# A nanobody against beta-lactamase

The target, beta-lactamase: MKKNKFRKGNEIMSKLCKANVYKACRNVSISYENGFGVKQDYFKAKELYEKACKGNDYVACFNLGIIYKYGQGIKQDYQKTNEFYKKACDGGHNTACFYYNAQEVK

The starting nanobody, numbered sequentially along its chain: QVQLQESGGGLVQPGGSLRLSCAASGTDFDTEINGWYRQAPGKERELVASIMEGYEPDYAESVEGRFTISRDNVKNTLYLQMNSLKPEDTAMYYCRDANTRSWGQGTQVTVSS

Structure prediction before any mutation:
Amino acid sequence: MKKNKFRKGNEIMSKLCKANVYKACRNVSISYENGFGVKQDYFKAKELYEKACKGNDYVACFNLGIIYKYGQGIKQDYQKTNEFYKKACDGGHNTACFYYNAQEVK
Amino acid sequence: QVQLQESGGGLVQPGGSLRLSCAASGTDFDTEINGWYRQAPGKERELVASIMEGYEPDYAESVEGRFTISRDNVKNTLYLQMNSLKPEDTAMYYCRDANTRSWGQGTQVTVSS
Repeated sequence: MKKNKFRKGNEIMSKLCKANVYKACRNVSISYENGFGVKQDYFKAKELYEKACKGNDYVACFNLGIIYKYGQGIKQDYQKTNEFYKKACDGGHNTACFYYNAQEVK
Repeated sequence: QVQLQESGGGLVQPGGSLRLSCAASGTDFDTEINGWYRQAPGKERELVASIMEGYEPDYAESVEGRFTISRDNVKNTLYLQMNSLKPEDTAMYYCRDANTRSWGQGTQVTVSS
């Protein structure tokens, strides 16, 4: 397998994610979203971002909002987009604040 | 917002070397510039190399052994050392920070005799 190094990293991070190391959940999510060492799978990325976001990884909350904004592997949902942008923003994620405020503009 | 700026591209002969840099600026909290991508004329953008905290770097098959990705976390700067360059490596090269979904503006690499 030509992608063995990210594949091995994803295996390690998946075990850490099961142990509630939420940054590891986010890192595996990024791998699924971008196809790093795994076949790209937006739905798996969403599931892992959800776990990380529930654990207050606000980068994961922001990326989850983006997945709902563009309907990546799931049905587009602007209300969920705003919900997750706001959570990320309230946690100090400035890019999420920018996007949340821009969506309030008519 | 995070702004990414690539530099280090240029014109080089086959077999030559270039070192690309991608510097992040602006307000960020978990910026992790994690990939170099390239887009040749008439082709889609493709991943060239990836790096992420806790992972060993990975490379596209076409550049493995010739390119080395590295990252300076203190300077928040991503590098791509490109050796043994071939005409097929000619492209616009972009960096990306997946945590903020930011792209750089690109730096042109041209390999021709």

Every structure and outcome here was computed, and nothing was measured in an assay.

## Contacts in the three CDRs

We began in CDR3, with Arg96 to Leu and Asn99 to Asp. Arg96 had only grazed the target's Asn34, while Asn99 lay against its Val59. Predicted binding was reduced, and the variant could not be placed reliably. A new charge beside a nonpolar valine may have been costly, but the two mutations could not be separated.

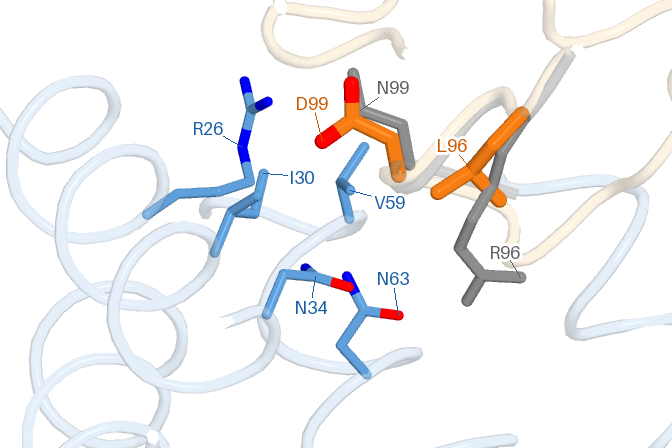
Asn99 to Asp and Arg96 to Leu, overlaid on the parent's pose near the target's Asn34 and Val59, with old side chains gray, new ones orange and target residues blue. The close-ups each come from a single predicted structure, whose polar contacts are dashed; the discussion ignores those that don't recur across predictions.

The next variant combined Thr27 to Arg, Asp58 to Leu and Thr100 to Ser. On the target, Thr27 had touched Asn94, Asp58 had touched Phe6, and Thr100 had just reached Phe62 and Thr95. Again predicted binding was reduced. With no dependable structure, we could not single out a cause.

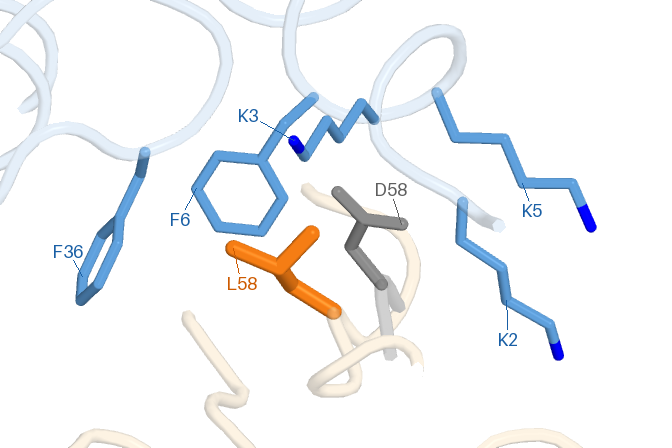
Asp58 to Leu, with the target's Lys3, Lys5, Phe6 and Phe36.

Then came Asp30 to Asn, Ser50 to Thr and Tyr55 to Asp. Asp30 had rested on the target's Val59, and Ser50 on its Phe6 and Phe36. Tyr55 had spread across its Phe6, Gly9, Asn10, Met13 and Asn27, hydrogen bonding to Asn10. This time predicted binding was greatly reduced, and the pose was uncertain. A short, charged aspartate seems a poor cover for that partly nonpolar patch, though it was not tested alone.

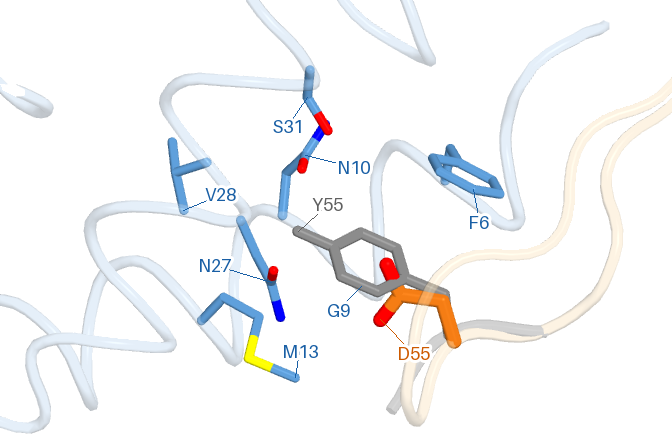
Tyr55 to Asp, overlaid on the parent's pose by the target's Phe6, Gly9, Asn10, Met13 and Asn27.

What about Thr27 to Asn, at the CDR1 residue that leaned on the target's Asn94? Predicted binding was essentially unchanged, so the parent stayed. The new residue hydrogen bonded to Asn94 through its backbone, and a few contacts appeared elsewhere. Apparently either small polar side chain would do here.

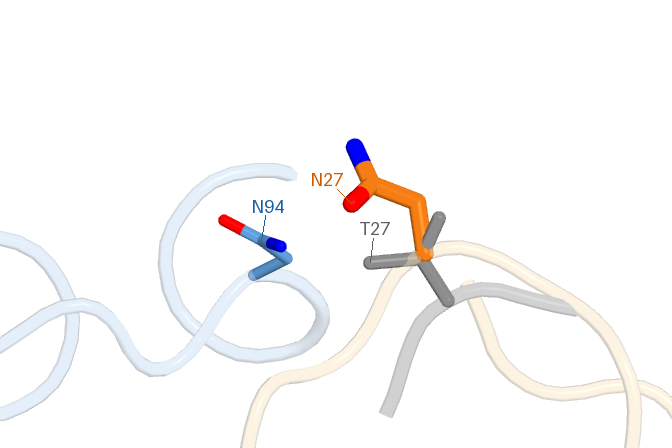
Thr27 to Asn, beside the target's Asn94.

## CDR3 and CDR2 against the target's helices

Back in CDR3, we tried Arg101 to His. The arginine had formed a salt bridge with the target's Glu33 and lain against its Ile66. Predicted binding improved, and this variant became the parent. The histidine hydrogen bonded to the target's Glu33 and Asn63 and packed against Phe62 and Ile66. Nearby, the binder's Asn99 gained a backbone hydrogen bond to the target's His93, and Thr100 settled onto its Thr95. A compact ring with polar edges probably suited this mixed polar and nonpolar site better than a long, flexible cation.

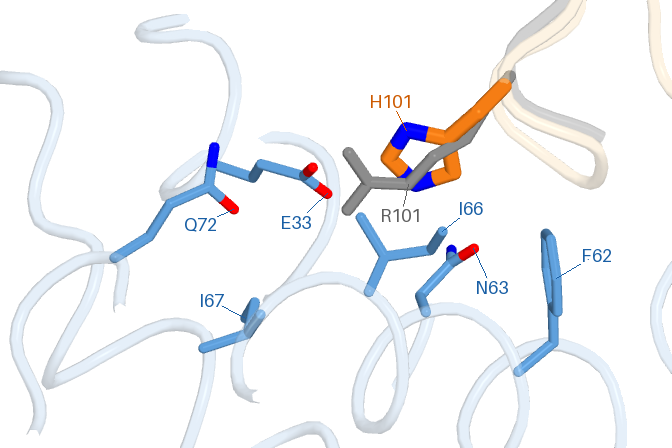
Arg101 to His, among the target's Glu33, Phe62, Asn63 and Ile66.

In CDR2, Met52 to Gln came together with Tyr55 to Ile. Met52 had contacted the target's Phe6, Asn27 and Ile30, and Tyr55 had covered the patch around its Asn10. The pair improved predicted binding, and both were carried forward. Gln52 packed against the target's Ile30 and Phe36, and its amide could do what methionine could not: hydrogen bond to Ser31 and the backbone of Asn27. Ile55 kept a smaller footprint on the target's Gly9, Asn10 and Met13. The new polar bonds were a plausible benefit, but this variant could not divide the credit.

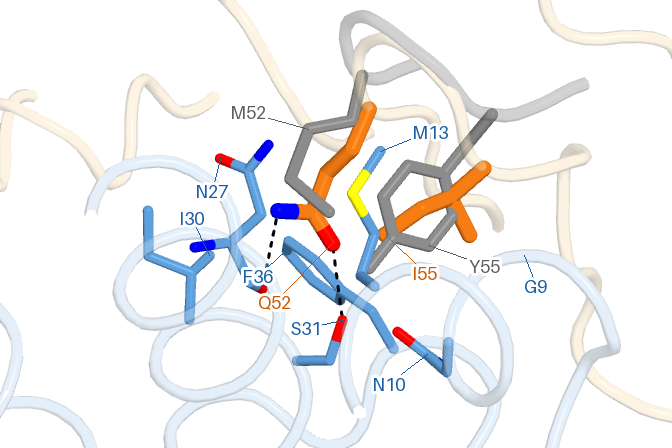
Tyr55 to Ile and Met52 to Gln, with the target's Asn10, Met13, Asn27, Ile30, Ser31 and Phe36.

His101 to Arg then put the original residue back where the ring had met the target's Glu33, Phe62, Asn63 and Ile66. Predicted binding was sharply reduced, and no trustworthy complex emerged. The preference for histidine evidently held with the altered CDR2.

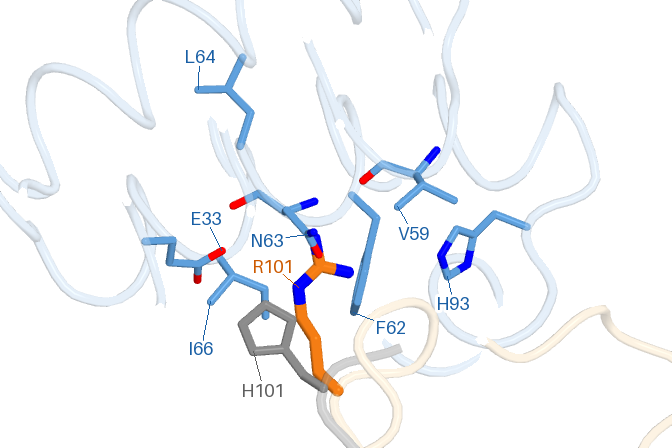
His101 to Arg, overlaid on the parent's pose near the target's Glu33, Phe62, Asn63 and Ile66.

His101 to Asn probed the same contacts with a small amide. Here too, predicted binding was greatly reduced and the placement was unreliable. Asparagine can hydrogen bond, but it probably lacked the reach and the flat ring needed to engage the target's Phe62 and Ile66 as well.

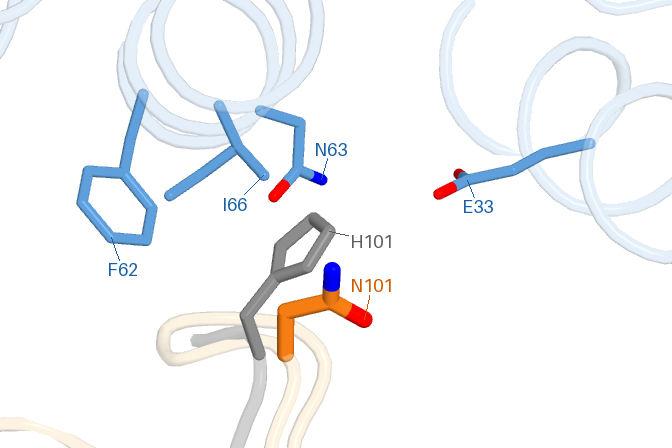
His101 to Asn, with the target's Glu33, Phe62, Asn63 and Ile66.

## Polar and nonpolar contacts across the loops

Next we paired Asp28 to Leu with Ser50 to Gln. Asp28, in CDR1, had hydrogen bonded to the target's Thr95 and to the backbone of Asn94 and Thr95, while Ser50 sat against its Phe36. The result was a large reduction in predicted binding, with no settled pose. Leucine's side chain cannot make those bonds, and glutamine may have crowded the phenylalanine. Either could have been responsible.

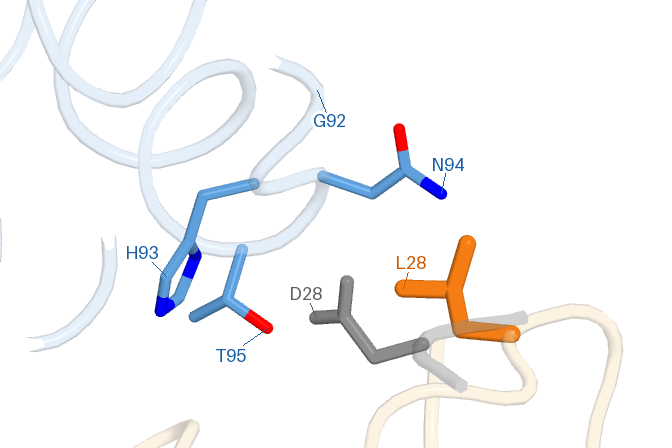
Asp28 to Leu, overlaid on the parent's pose by the target's Gly92, His93, Asn94 and Thr95.

Asp58 to Phe and Thr100 to Tyr introduced aromatic rings. In this parent, Asp58 had a salt bridge to the target's Arg7 and a hydrogen bond to the backbone of its Gly37, and Thr100 touched its Thr95. Predicted binding was much reduced, and the model found no convincing arrangement. One or both rings may have been too bulky.

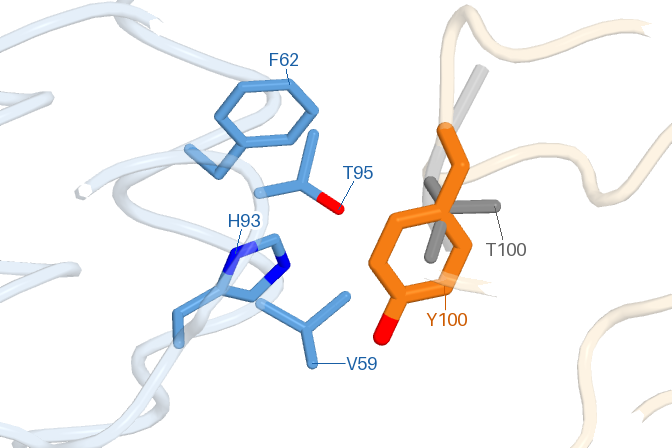
Thr100 to Tyr, near the target's Val59, Phe62, His93 and Thr95.

The following variant carried Gln52 to Thr, Glu56 to Tyr and His101 to Asn. All the old residues had made hydrogen bonds to the target: Gln52 to Asn27 and Ser31, Glu56 to the backbone of Gly9, and His101 to Glu33 and Asn63. Predicted binding was reduced steeply, leaving the pose in doubt. Asn101 had done that alone, so we learned little about the other two mutations.

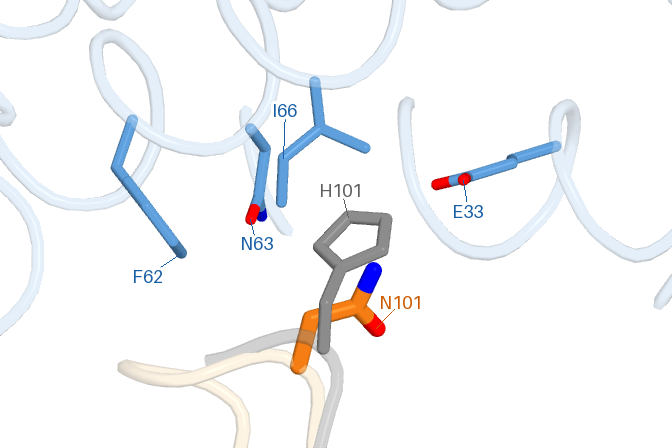
His101 to Asn in this combined variant, with the target's Glu33, Phe62, Asn63 and Ile66.

We also saw Ile55 to Met alongside His101 to Arg. Ile55 had rested on the target's Gly9, Asn10 and Met13, and His101 in its site by Glu33. Once more, predicted binding was greatly reduced, without a reliable structure. The arginine could account for that by itself, so methionine's effect remained unknown.

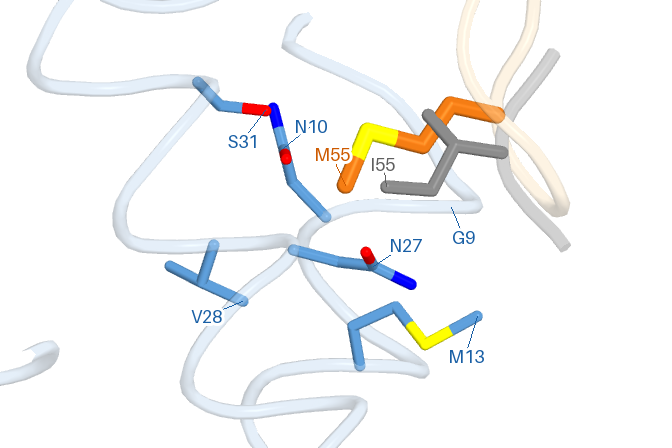
Ile55 to Met, near the target's Gly9, Asn10, Met13 and Asn27.

## The CDR2 turn

Gly54 to Tyr added a side chain where the loop had only brushed the target's Gly9 and Met13. Predicted binding was improved, giving us a new parent. The ring lay against Met13, although the binder's Gln1 lost contact with the target's Phe98. Methionine pairs well with aromatic rings, and covering it was the likely benefit.

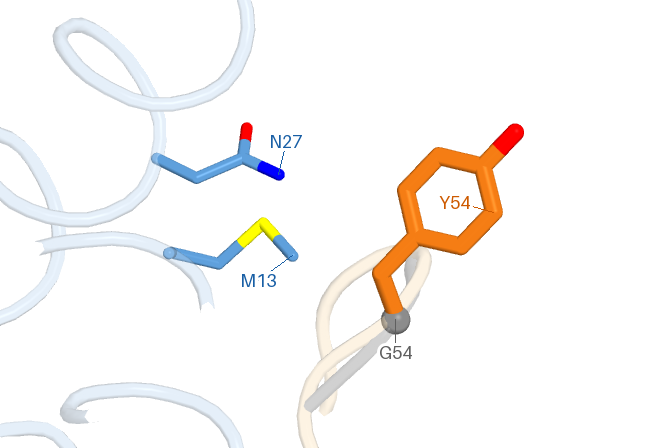
Gly54 to Tyr, with the target's Met13 and Asn27.

Next door, Ile55 to Tyr restored the starting residue over the target's Gly9, Asn10 and Met13. It reduced predicted binding by a wide margin. Tyrosine kept those contacts, reached the target's Asn27 and hydrogen bonded to its Asn10. But the binder's Glu53 lost its backbone hydrogen bond to Asn27, and Glu56 lost its bond to the backbone of the target's Gly9. The larger residue seems to have gained contacts at the expense of the loop's fit.

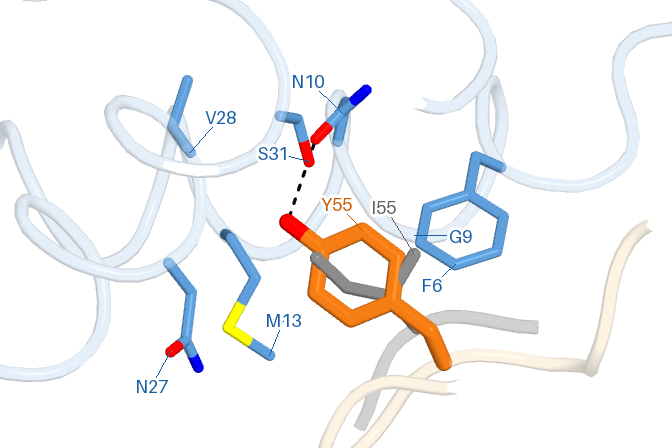
Ile55 to Tyr, against the target's Gly9, Asn10, Met13 and Asn27.

Gln52 to Met was another reversion, replacing the amide that bonded to the target's Ser31 and Asn27 backbone. A large reduction in predicted binding followed. Methionine still packed against the target's Asn27, Ile30 and Phe36, but the amide's bonds were gone, as was the backbone bond from the binder's Glu53 to Asn27. Packing alone was apparently not enough, and in this parent both Gln52 and Ile55 mattered individually.

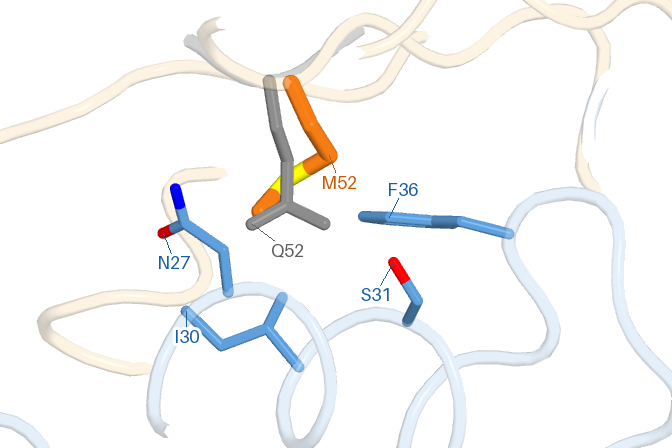
Gln52 to Met, among the target's Asn27, Ile30, Ser31 and Phe36.

Tyr54 to His changed the ring lying on the target's Met13. That left predicted binding about the same, and tyrosine was retained. Histidine also lay on Met13, suggesting that covering the methionine mattered more than which ring did it.

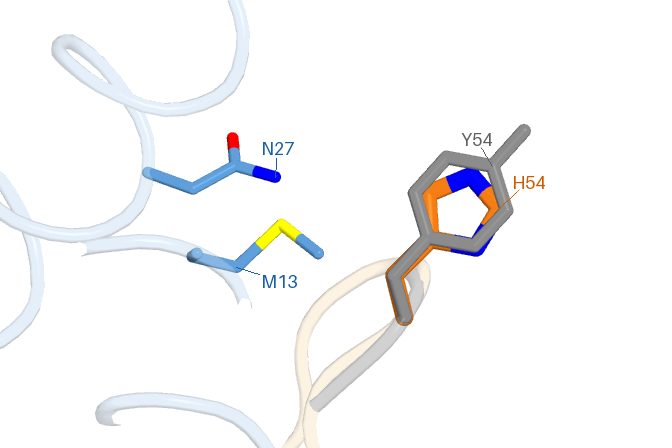
Tyr54 to His, beside the target's Met13 and Asn27.

## CDR3 and its neighbors

Another variant joined Asp30 to Tyr, Asp58 to Ala and Arg96 to Tyr. Asp30 had touched the target's Val59, Asp58 had hydrogen bonded to its Gly37 backbone, and Arg96 had by now formed a hydrogen bond to its Asn34. Predicted binding improved, and all three mutations entered the parent. Tyr30 extended across the target's Val59, Gly92 and His93, and the binder's Ala98 came to rest on the target's Ile30. Ala58 and Tyr96 gave up the hydrogen bonds and made only glancing contact. Broader packing by Tyr30 was a reasonable explanation, though no variant isolated it.

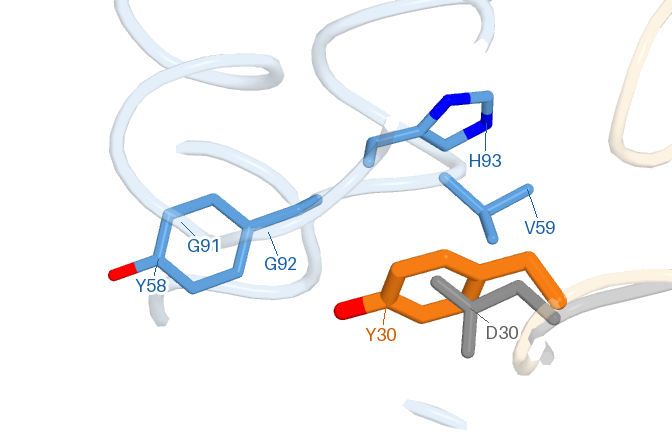
Asp30 to Tyr, near the target's Tyr58, Val59, Gly92 and His93.

Tyr96 to Arg was then combined with His101 to Arg. Tyr96 had skimmed the target's Asn34 and Phe36, while His101 bonded to its Glu33 and Asn63. Predicted binding was greatly reduced. Arg96 regained its bond to Asn34, and Arg101 made a salt bridge to Glu33, bonded to Asn63 and packed against Phe62 and Ile66. The binder's Ala98 lost contact with the target's Ile30, but the contacts hardly explained so large a drop. It did agree with the earlier preference for His101.

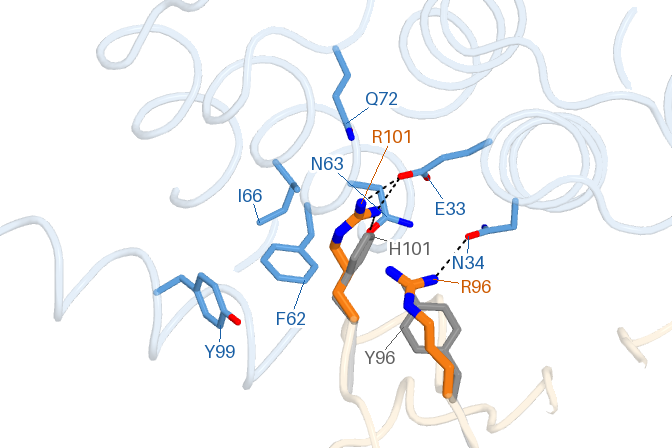
His101 to Arg and Tyr96 to Arg, with the target's Glu33, Asn34, Phe62, Asn63 and Ile66.

## What this target wants

The best design overall carried Tyr30, Gln52, Tyr54, Ile55, Ala58, Tyr96 and His101. Its predicted binding was greatly improved over the start, and its interface was modelled with confidence.

Its sequence: QVQLQESGGGLVQPGGSLRLSCAASGTDFYTEINGWYRQAPGKERELVASIQEYIEPAYAESVEGRFTISRDNVKNTLYLQMNSLKPEDTAMYYCYDANTHSWGQGTQVTVSS

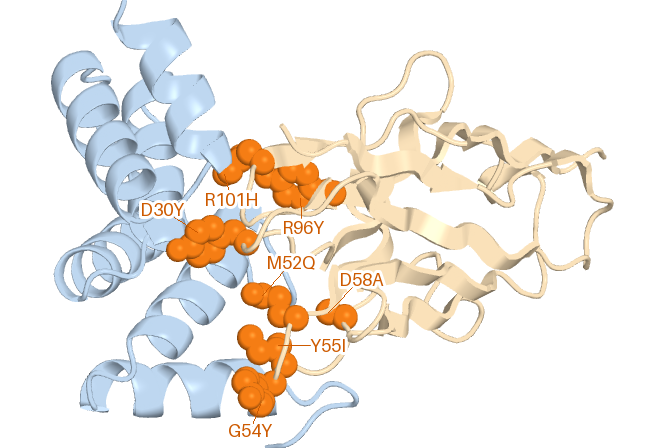
The whole final complex, with the target pale blue, the binder pale orange and the side chains that differ from the start as orange spheres.

The predictions favored a binder held mainly by CDR2 and CDR3. At binder position 101 they preferred histidine, which bonded to the target's Glu33 and Asn63 while packing against its Phe62 and Ile66. In CDR2 they favored glutamine at 52 for the target's Asn27 backbone and Ser31, a ring at 54 over its Met13, and compact, nonpolar isoleucine at 55.

The evidence for CDR1 was weaker, coming from combined mutations, but it pointed to keeping Asp28 bonded to the target's Thr95 and placing tyrosine at 30 over its Val59, Gly92 and His93. The hydrogen bonds from the binder's Asp58 and Arg96 appeared dispensable.

The predictions argued against arginine or asparagine at 101, methionine at 52 and tyrosine at 55, and more tentatively against larger residues at 50 and 100. They favored side chains that fitted their site and preserved the neighboring backbone hydrogen bonds, even over ones that offered a salt bridge or a wider footprint.